# Redesigning a minibinder for nicotinate-nucleotide adenylyltransferase

The target was nicotinate-nucleotide adenylyltransferase from Xanthomonas.

Target sequence: MPSLDFRFSGSPVPGPRSRTLHLIYGGTFDPIHNGHLAIARAARDAFAVPVRLMPAADPPHRQAPGADARQRCEMLALAIAGEAGLLLDRHELQRALAQPGVASYSIDTVRELRAELGPATSLALLIGADSLVGFNTWRDWRGLLDAVHLVVADRADSGWERALPAELAQALAGRWAASP

Starting binder sequence: MSRRRKERNENGLTYEEVLRIELDDVLEYQTELYKKLRKVDKDSEEYRRLMEEFRQADERYEELLEELR

Computed backbone of the complex, before any changes:
């Protein structure tokens, strides 16, 4: 099986003290499967920090036949039960329940987490390389690049860098780093 | 609007600043617990004890986030 590599975007955040990385793995997880778990475990081990898997809320007019957000959270909780360093984060589900009918965007989640965590904690968003290819379609994606470190899971033999849209490749140029 | 969120304690910190300091400490502690758990036999009493500490730390983390929300 191909090995996983991780690329880290953004400038290192200088801190007055050693700070743990708050690593969020966002996704639909419909349902959680071994590919998701492989990415989460590899990132946990590579950075030696817990990974918080955060299932996405349902879109406002969800019509898909798959599991709803509550069901996806329950399946995720079972899949990671008792596994050290993998945690469930219900942030987007809880927000959707408190604000019915409001669309959920990653930029909102990141800004809320930053406000809660304060300025000193390093915040990173783990995504697969296939998700990065479309990242410039995300709401306020340039703001996201300024607000979090991106951690990109990449299969060693993928050609994802050549698939990046030009504006995204330009925005990422000079941001890649070996670690947080 | 709660006035206690604006009051400063004897160290010059607001309520929210105290919560954020504790939150940072809990996150660091949880990471250190994970680093220990990686090295311990999953069938051992030590593993069970460390996992319970990890769970309790996560519970405290959630409590702190709820207060900061």
């Amino acid at each position: 099986m191909p090995s996983l590599d991780f690329r880290f975007s953004g400038s290192p955040v200088p801190g007055p003290r050693s700070r743990t990385l708050h690593l969020i793995y966002g996704g639909t997880f419909d349902p959680i499967h071994n590919g998701h778990l492989a990415i989460a475990r590899a990132a946990r081990d590579a950075f030696a920090v817990p990974v918080r898997l955060m299932p996405a809320a349902d879109p406002p007019h969800r019509q898909a036949p798959g599991a709803d957000a509550r069901q996806r959270c329950e399946m995720l909780a079972l899949a990671i039960a008792g596994e050290a360093g993998l945690l469930l984060d219900r942030h987007e589900l809880q927000r959707a329940l408190a604000q019915p009918g409001v669309a959920s965007y990653s930029i909102d989640t990141v800004r809320e987490l930053r406000a809660e965590l304060g300025p000193a904690t390093s915040l990173a968003l783990l995504i697969g390389a296939d998700s990065l290819v479309g990242f410039n379609t995300w709401r306020d994606w340039r703001g996201l690049l300024d607000a979090v470190h991106l951690v990109v899971a990449d299969r060693a033999d993928s050609g994802w860098e050549r698939a990046l849209p030009a504006e995204l490749a330009q925005a990422l140029a000079g941001r890649w780093a070996a670690s947080p | 609007m709660s006035r206690r969120r604006k009051e400063r304690n004897e160290n010059g910190l607001t309520y929210e600043e105290v919560l954020r300091i504790e939150l940072d400490d809990v996150l660091e502690y949880q990471t250190e617990l994970y680093k220990k758990l990686r090295k311990v036999d999953k069938d051992s009493e030590e593993y069970r004890r460390l996992m319970e500490e990890f769970r309790q730390a996560d519970e405290r983390y959630e409590e702190l986030l709820e207060e900061l929300r």

All structures and binding changes here were computed, not measured in the lab.

## Design 1

The Leu27→Met/Phe54→Val/Arg69→Lys variant was predicted to bind far less tightly than the starting binder, which remained the current lead. Binder Phe54 had rested against target Pro50 and Leu87, whereas the smaller valine met only target Ala84. Losing that ring may have outweighed the closer contacts of Met27 with target Thr20 and His22, and Lys69 with target Glu116.

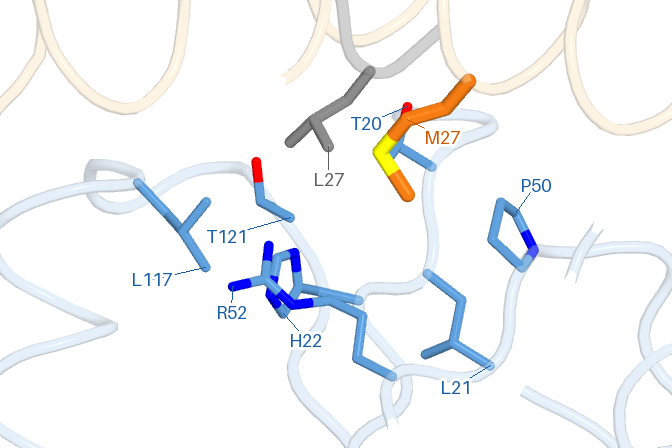
Leu27→Met near target Thr20 and His22, with the old side chain gray, the new one orange and target residues blue. Only one of the repeated predictions is pictured each time, with dashes for its possible hydrogen bonds; the discussion ignores those that don't recur across predictions.

## Design 2

With Leu27→Glu/Thr31→Ala/Leu37→Met, the complex was expected to be much less stable, and no reliable structure emerged. Binder Thr31 had hydrogen-bonded to target Thr20 while touching target Val49 and Pro50. Threonine offers both a hydroxyl and a methyl to such a mixed surface, and alanine lacks the hydroxyl.

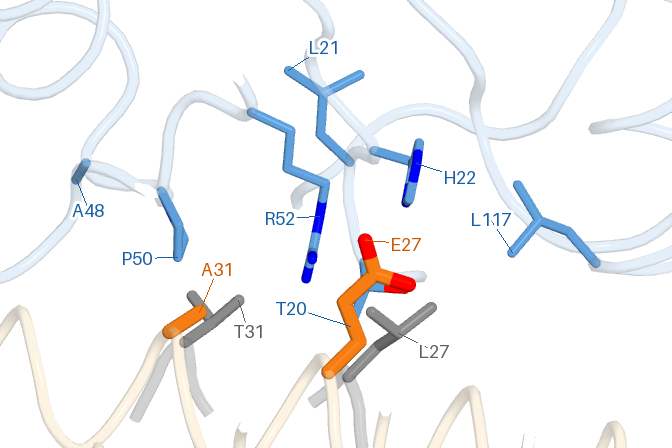
Leu27→Glu/Thr31→Ala beside target Thr20, His22 and Pro50.

## Design 3

Prediction placed Tyr34→Asn/Lys35→Tyr/Tyr61→Trp far below the current lead, without settling where it sat. Binder Tyr34 had covered a broad target patch: Arg44, Ala48, Val49, Pro50, Ala84 and Gly85. Small, polar asparagine probably suited this largely nonpolar surface poorly, though either new ring may also have hurt.

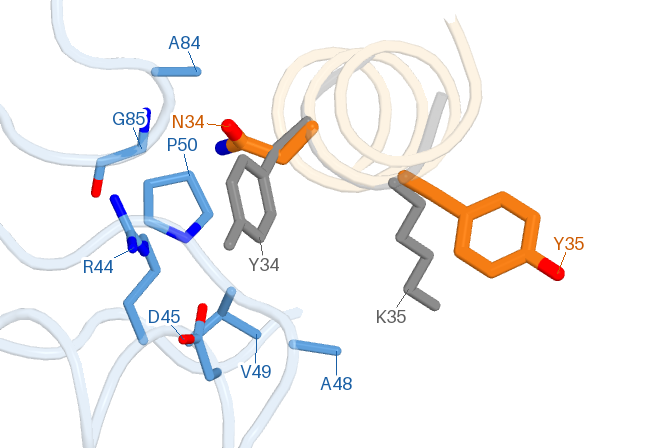
Tyr34→Asn/Lys35→Tyr overlaid on the current lead's pose, near target Arg44 and Ala48.

## Design 4

The predicted effect of Asp24→Glu/Leu27→Asn/Thr31→His on affinity was strongly detrimental. The binder's placement was uncertain, leaving only the old contacts as clues. Histidine may have fitted badly where compact Thr31 had met target Val49 and Pro50.

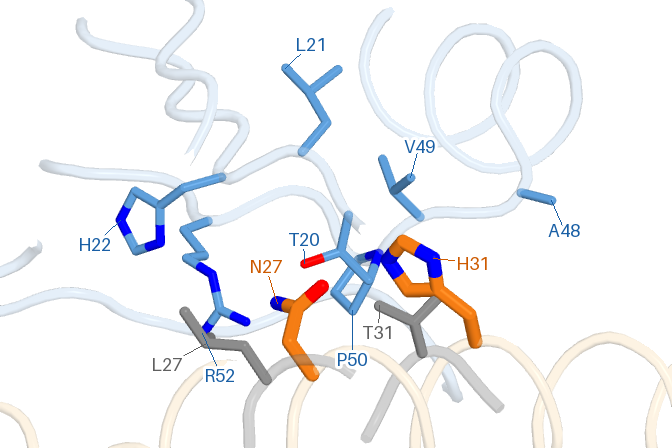
Leu27→Asn/Thr31→His near target Thr20, Val49 and Pro50.

## Design 5

Benchmarked against the current lead, Asp24→Ser/Tyr34→His/Tyr61→Asp ranked far lower for predicted binding and gave no dependable structure. Serine removed the charge that had paired with target Arg19, and aspartate removed the ring that had lain against target His22 and Arg52. Histidine offered the target's Val49 patch a smaller, more polar ring. Any of these could have contributed.

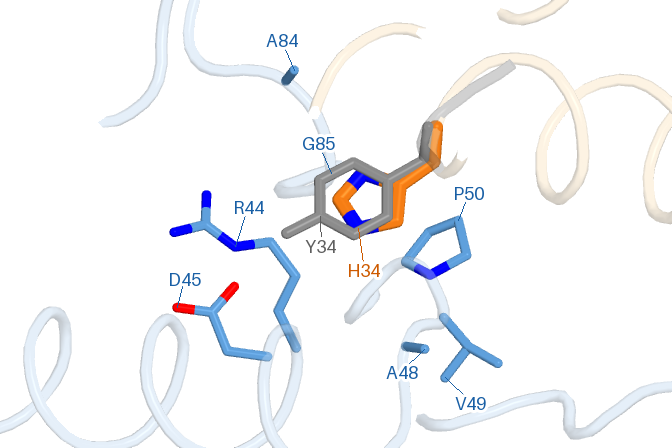
Tyr34→His beside target Arg44, Val49 and Ala84.

## Design 6

The Leu37→Ala/Tyr47→Ala/Met51→Arg variant was expected to bind much more weakly than the current lead. Binder Leu37 and Met51 had both leaned on target Ala84, with Tyr47 brushing it. Now Ala37 and Arg51 only grazed it and Ala47 made no lasting contact, suggesting that too much nonpolar cover had gone at once.

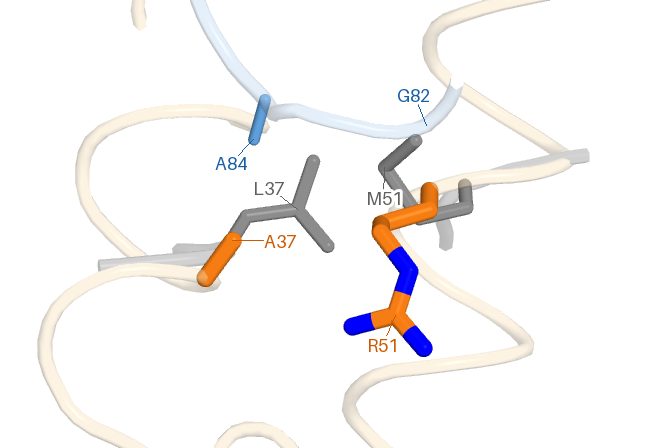
Leu37→Ala/Met51→Arg near target Gly82 and Ala84.

## Design 7

With Asp24→Glu/Tyr34→Trp/Lys35→Arg, the modelled complex was more stable, and this design became the current lead. Binder Trp34 gave up tyrosine's hydrogen bonds to target Arg44 and Asp45 but covered the same patch. Where Lys35 had only brushed target Ala48, arginine settled against it and hydrogen-bonded to its backbone, a job that suits its donor-rich tip. The salt bridge to target Arg19 passed from binder position 24 to Glu28. No single replacement could be credited.

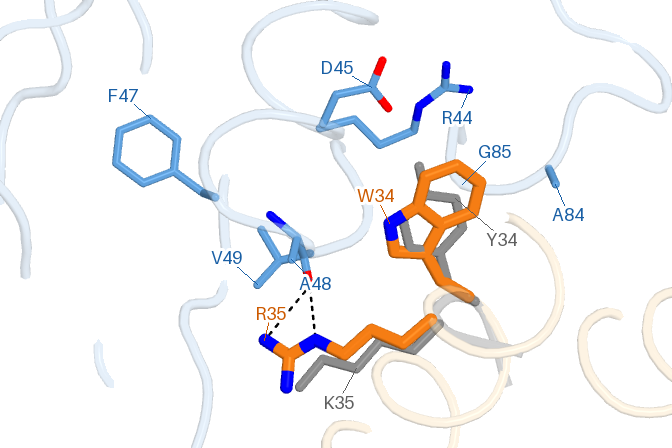
Tyr34→Trp/Lys35→Arg beside target Arg44, Asp45 and Ala48.

## Design 8

Modelling put Glu24→Gln/Arg35→Lys/Arg38→Tyr far below the current lead. Binder Gln24 gained a hydrogen bond to target Thr121, but the two arginines' bonds to the target backbone, at Ala48 and Asp45, disappeared. Those bonds may have steadied the helix around binder Trp34.

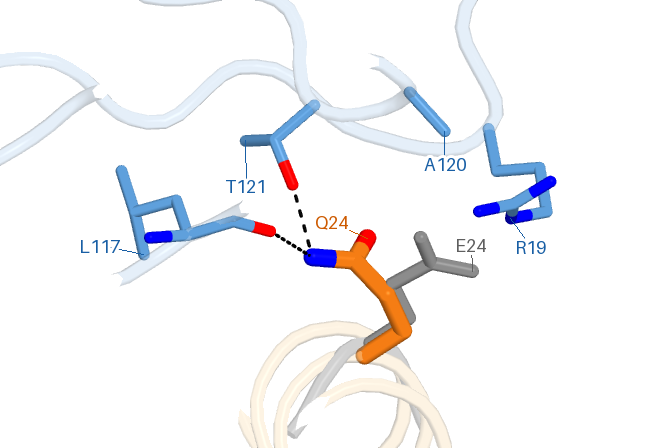
Glu24→Gln near target Arg19, Ala120 and Thr121.

## Design 9

The expected effect of Glu28→Pro/Trp34→Tyr/Tyr61→Phe on affinity was detrimental. Binder Tyr34 recovered its hydrogen bonds, but Pro28 lost the salt bridge to target Arg19, and Phe61, lacking a hydroxyl, lost the hydrogen bond to target His22. Proline may also have strained the binder's first helix.

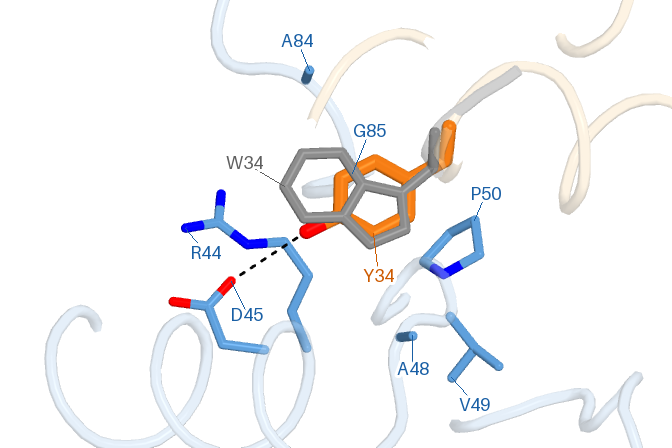
Trp34→Tyr beside target Arg44 and Asp45.

## Design 10

Compared with the current lead, Leu23→His/Glu28→Ala/Trp34→His ranked far lower for predicted binding and could not be placed reliably. Polar histidines replaced the hydrophobic side chains covering target Leu117 and the Val49 patch, while alanine could not pair with target Arg19. Each was a plausible cost.

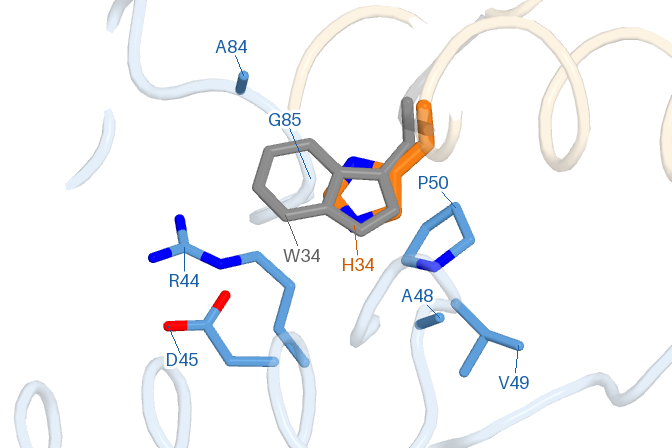
Trp34→His near target Ala48, Val49 and Pro50.

## Design 11

The Arg20→Gln/Trp34→Phe/Met51→Arg variant was predicted to bind more tightly and took over as the current lead. Binder Arg20 had hydrogen-bonded to the target backbone at Ala115. Glutamine's amide bonded to the backbone of both Ala115 and Glu116, and the side chain nestled against target Leu117 and Gly118. Binder Phe34 covered the same patch as tryptophan, while Arg51 kept methionine's contacts and added a backbone hydrogen bond to target Gly82. Binder Glu24 also paired with target Arg19. These gains may have acted together.

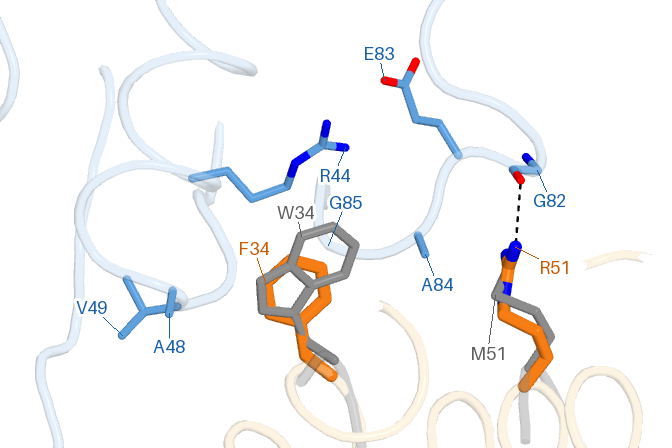
Trp34→Phe/Met51→Arg near target Val49, Gly82 and Ala84.

## Design 12

With Lys36→Glu/Phe54→Met/Gln56→Glu, the complex was expected to be about as stable as before, so the current lead stayed. Binder positions 36 and 56 had no lasting target contact either way. Met54 lost target Pro50 but held target Leu87, suggesting that another large hydrophobic side chain could serve here.

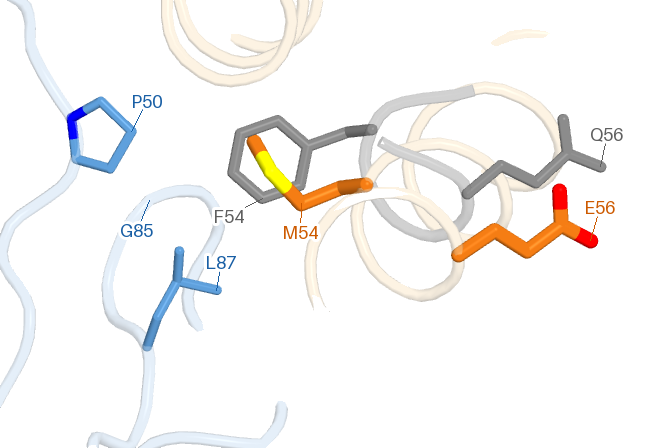
Phe54→Met/Gln56→Glu with target Pro50, Gly85 and Leu87.

## Design 13

Prediction placed Gln20→Arg/Thr31→Phe/Arg51→Met below the current lead. Binder Arg20 kept only the bond to target Ala115, and Met51 lost the bond to target Gly82. Bulky Phe31 added contacts with target Thr20 and Leu21, but binder Arg35, one turn away, let go of target Ala48. The extra packing apparently did not repay these losses.

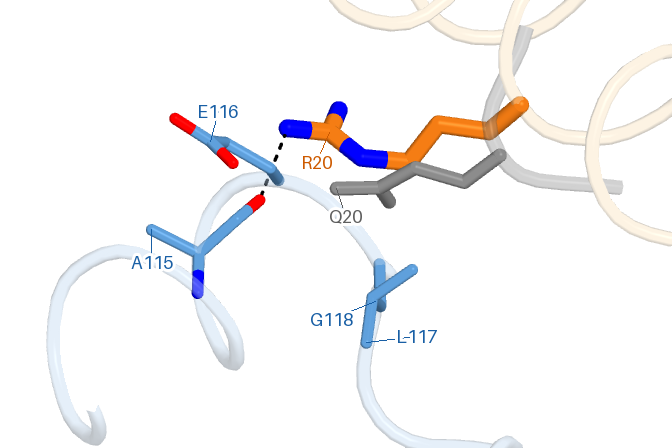
Gln20→Arg beside target Ala115 through Gly118.

## Design 14

The computed effect of Gln20→Arg/Arg38→Ile/Glu62→Lys on affinity was strongly detrimental, and the binding geometry was unresolved. Isoleucine's side chain could not reproduce binder Arg38's hydrogen bond to the backbone of target Asp45, which may have compounded the loss of Gln20. Binder Glu62 had no persistent contact to explain a role for its charge reversal.

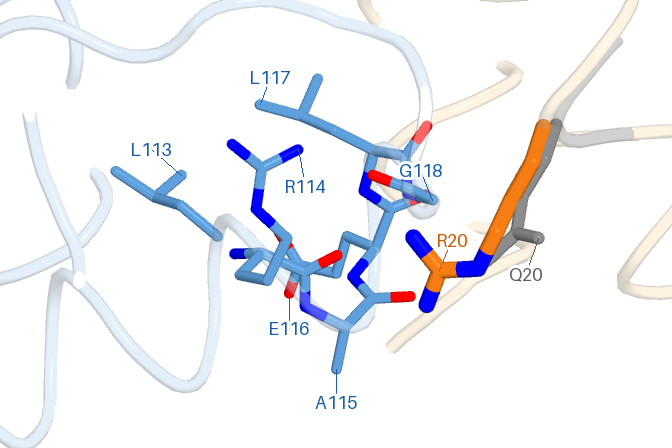
Gln20→Arg overlaid on the current lead's pose, near target Ala115 and Glu116.

## Design 15

Benchmarked against the current lead, Gln30→Met/Phe34→Trp/Arg51→Met ranked higher for predicted binding and replaced it. The contacts did not readily explain why. Binder Met30 and Met51 lost hydrogen bonds to target Arg52 and Gly82, respectively, and Trp34 lacked phenylalanine's contact with target Pro50. The visible gains lay elsewhere, with binder Glu24 meeting target Thr20 and binder Leu37 returning to target Ala84.

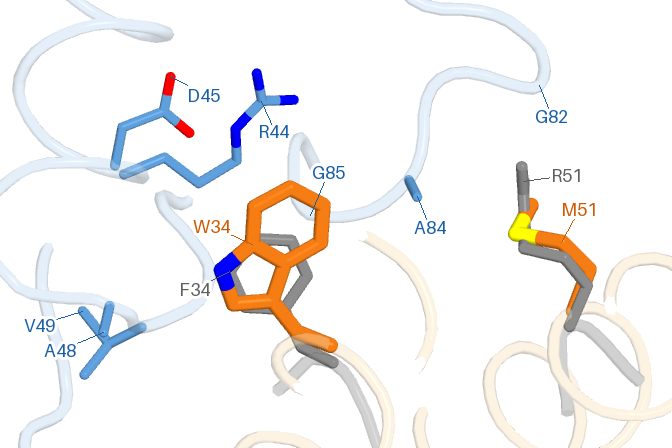
Phe34→Trp/Arg51→Met near target Arg44, Gly82 and Ala84.

## Design 16

The Gln20→Thr/Asp58→Trp/Tyr61→Gln variant was predicted to bind far less tightly than the current lead, with no trustworthy structure. Target Arg52 had been held by a salt bridge from binder Asp58 and by the ring of binder Tyr61. Removing both partners probably hurt, and shorter Thr20 may not have reached the target backbone.

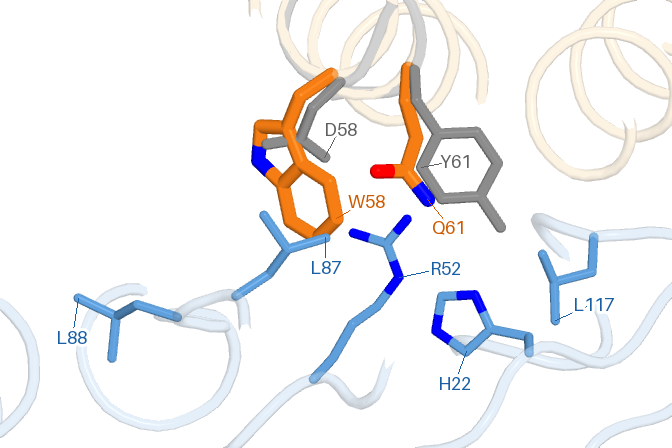
Asp58→Trp/Tyr61→Gln overlaid on the current lead's pose, near target His22, Arg52 and Leu87.

## Design 17

With Leu23→Tyr/Glu24→Gln/Arg38→His, the complex was expected to be much less stable than the current lead's, and its arrangement was unclear. Binder Arg38 had by now formed a salt bridge with target Asp45, which shorter, mostly neutral histidine was unlikely to keep. Tyrosine may also have crowded the spot where binder Leu23 had met target Leu117.

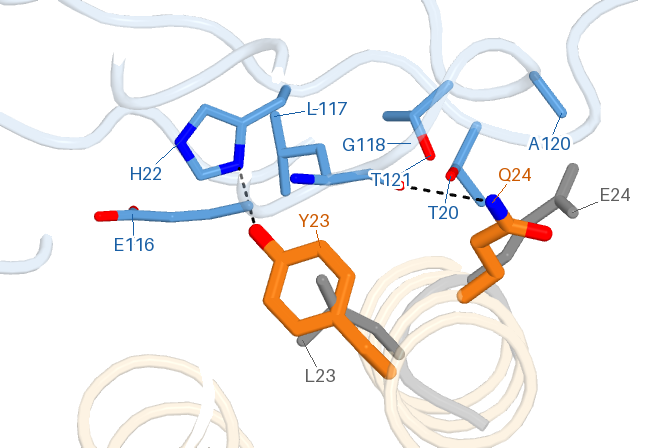
Leu23→Tyr/Glu24→Gln near target Thr20, Leu117 and Thr121.

## What the predictions favored

Design 15 was the best overall, with predicted binding far above the start and a confidently modelled interface. Its net replacements were Arg20→Gln/Asp24→Glu/Gln30→Met/Tyr34→Trp/Lys35→Arg.

Final sequence: MSRRRKERNENGLTYEEVLQIELEDVLEYMTELWRKLRKVDKDSEEYRRLMEEFRQADERYEELLEELR

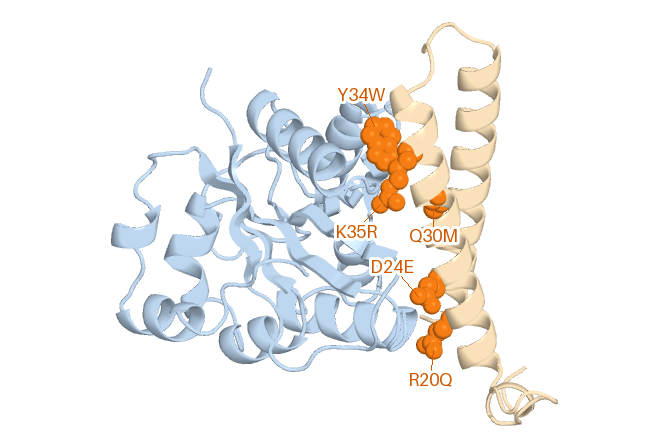
The final complex, with the target pale blue, the binder pale orange and side chains that differ from the start as orange spheres.

Because replacements always came in groups, each position's preference is an inference. On the binder's first helix, the predictions favored a large aromatic at 34, with tryptophan or phenylalanine covering the target's Val49 patch in every improved design. Around it, they favored compact Thr31, Arg35 bonded to the backbone of target Ala48, and Arg38 facing target Asp45. Earlier in that helix, Gln20 and Leu23 suited the target stretch from Ala115 to Gly118, and an acid at 24 or 28 paired with target Arg19.

On the second helix, they favored a large hydrophobic residue at 54 against target Leu87, with Asp58 and Tyr61 engaging target Arg52 and His22. Position 51 accepted methionine or arginine near target Ala84 when binder Leu37 and Tyr47 were kept.

The predictions argued against asparagine or histidine at binder position 34, valine at 54, proline within the first helix, replacing Thr31, Arg38 or Tyr61, and stripping several side chains from around target Ala84 at once.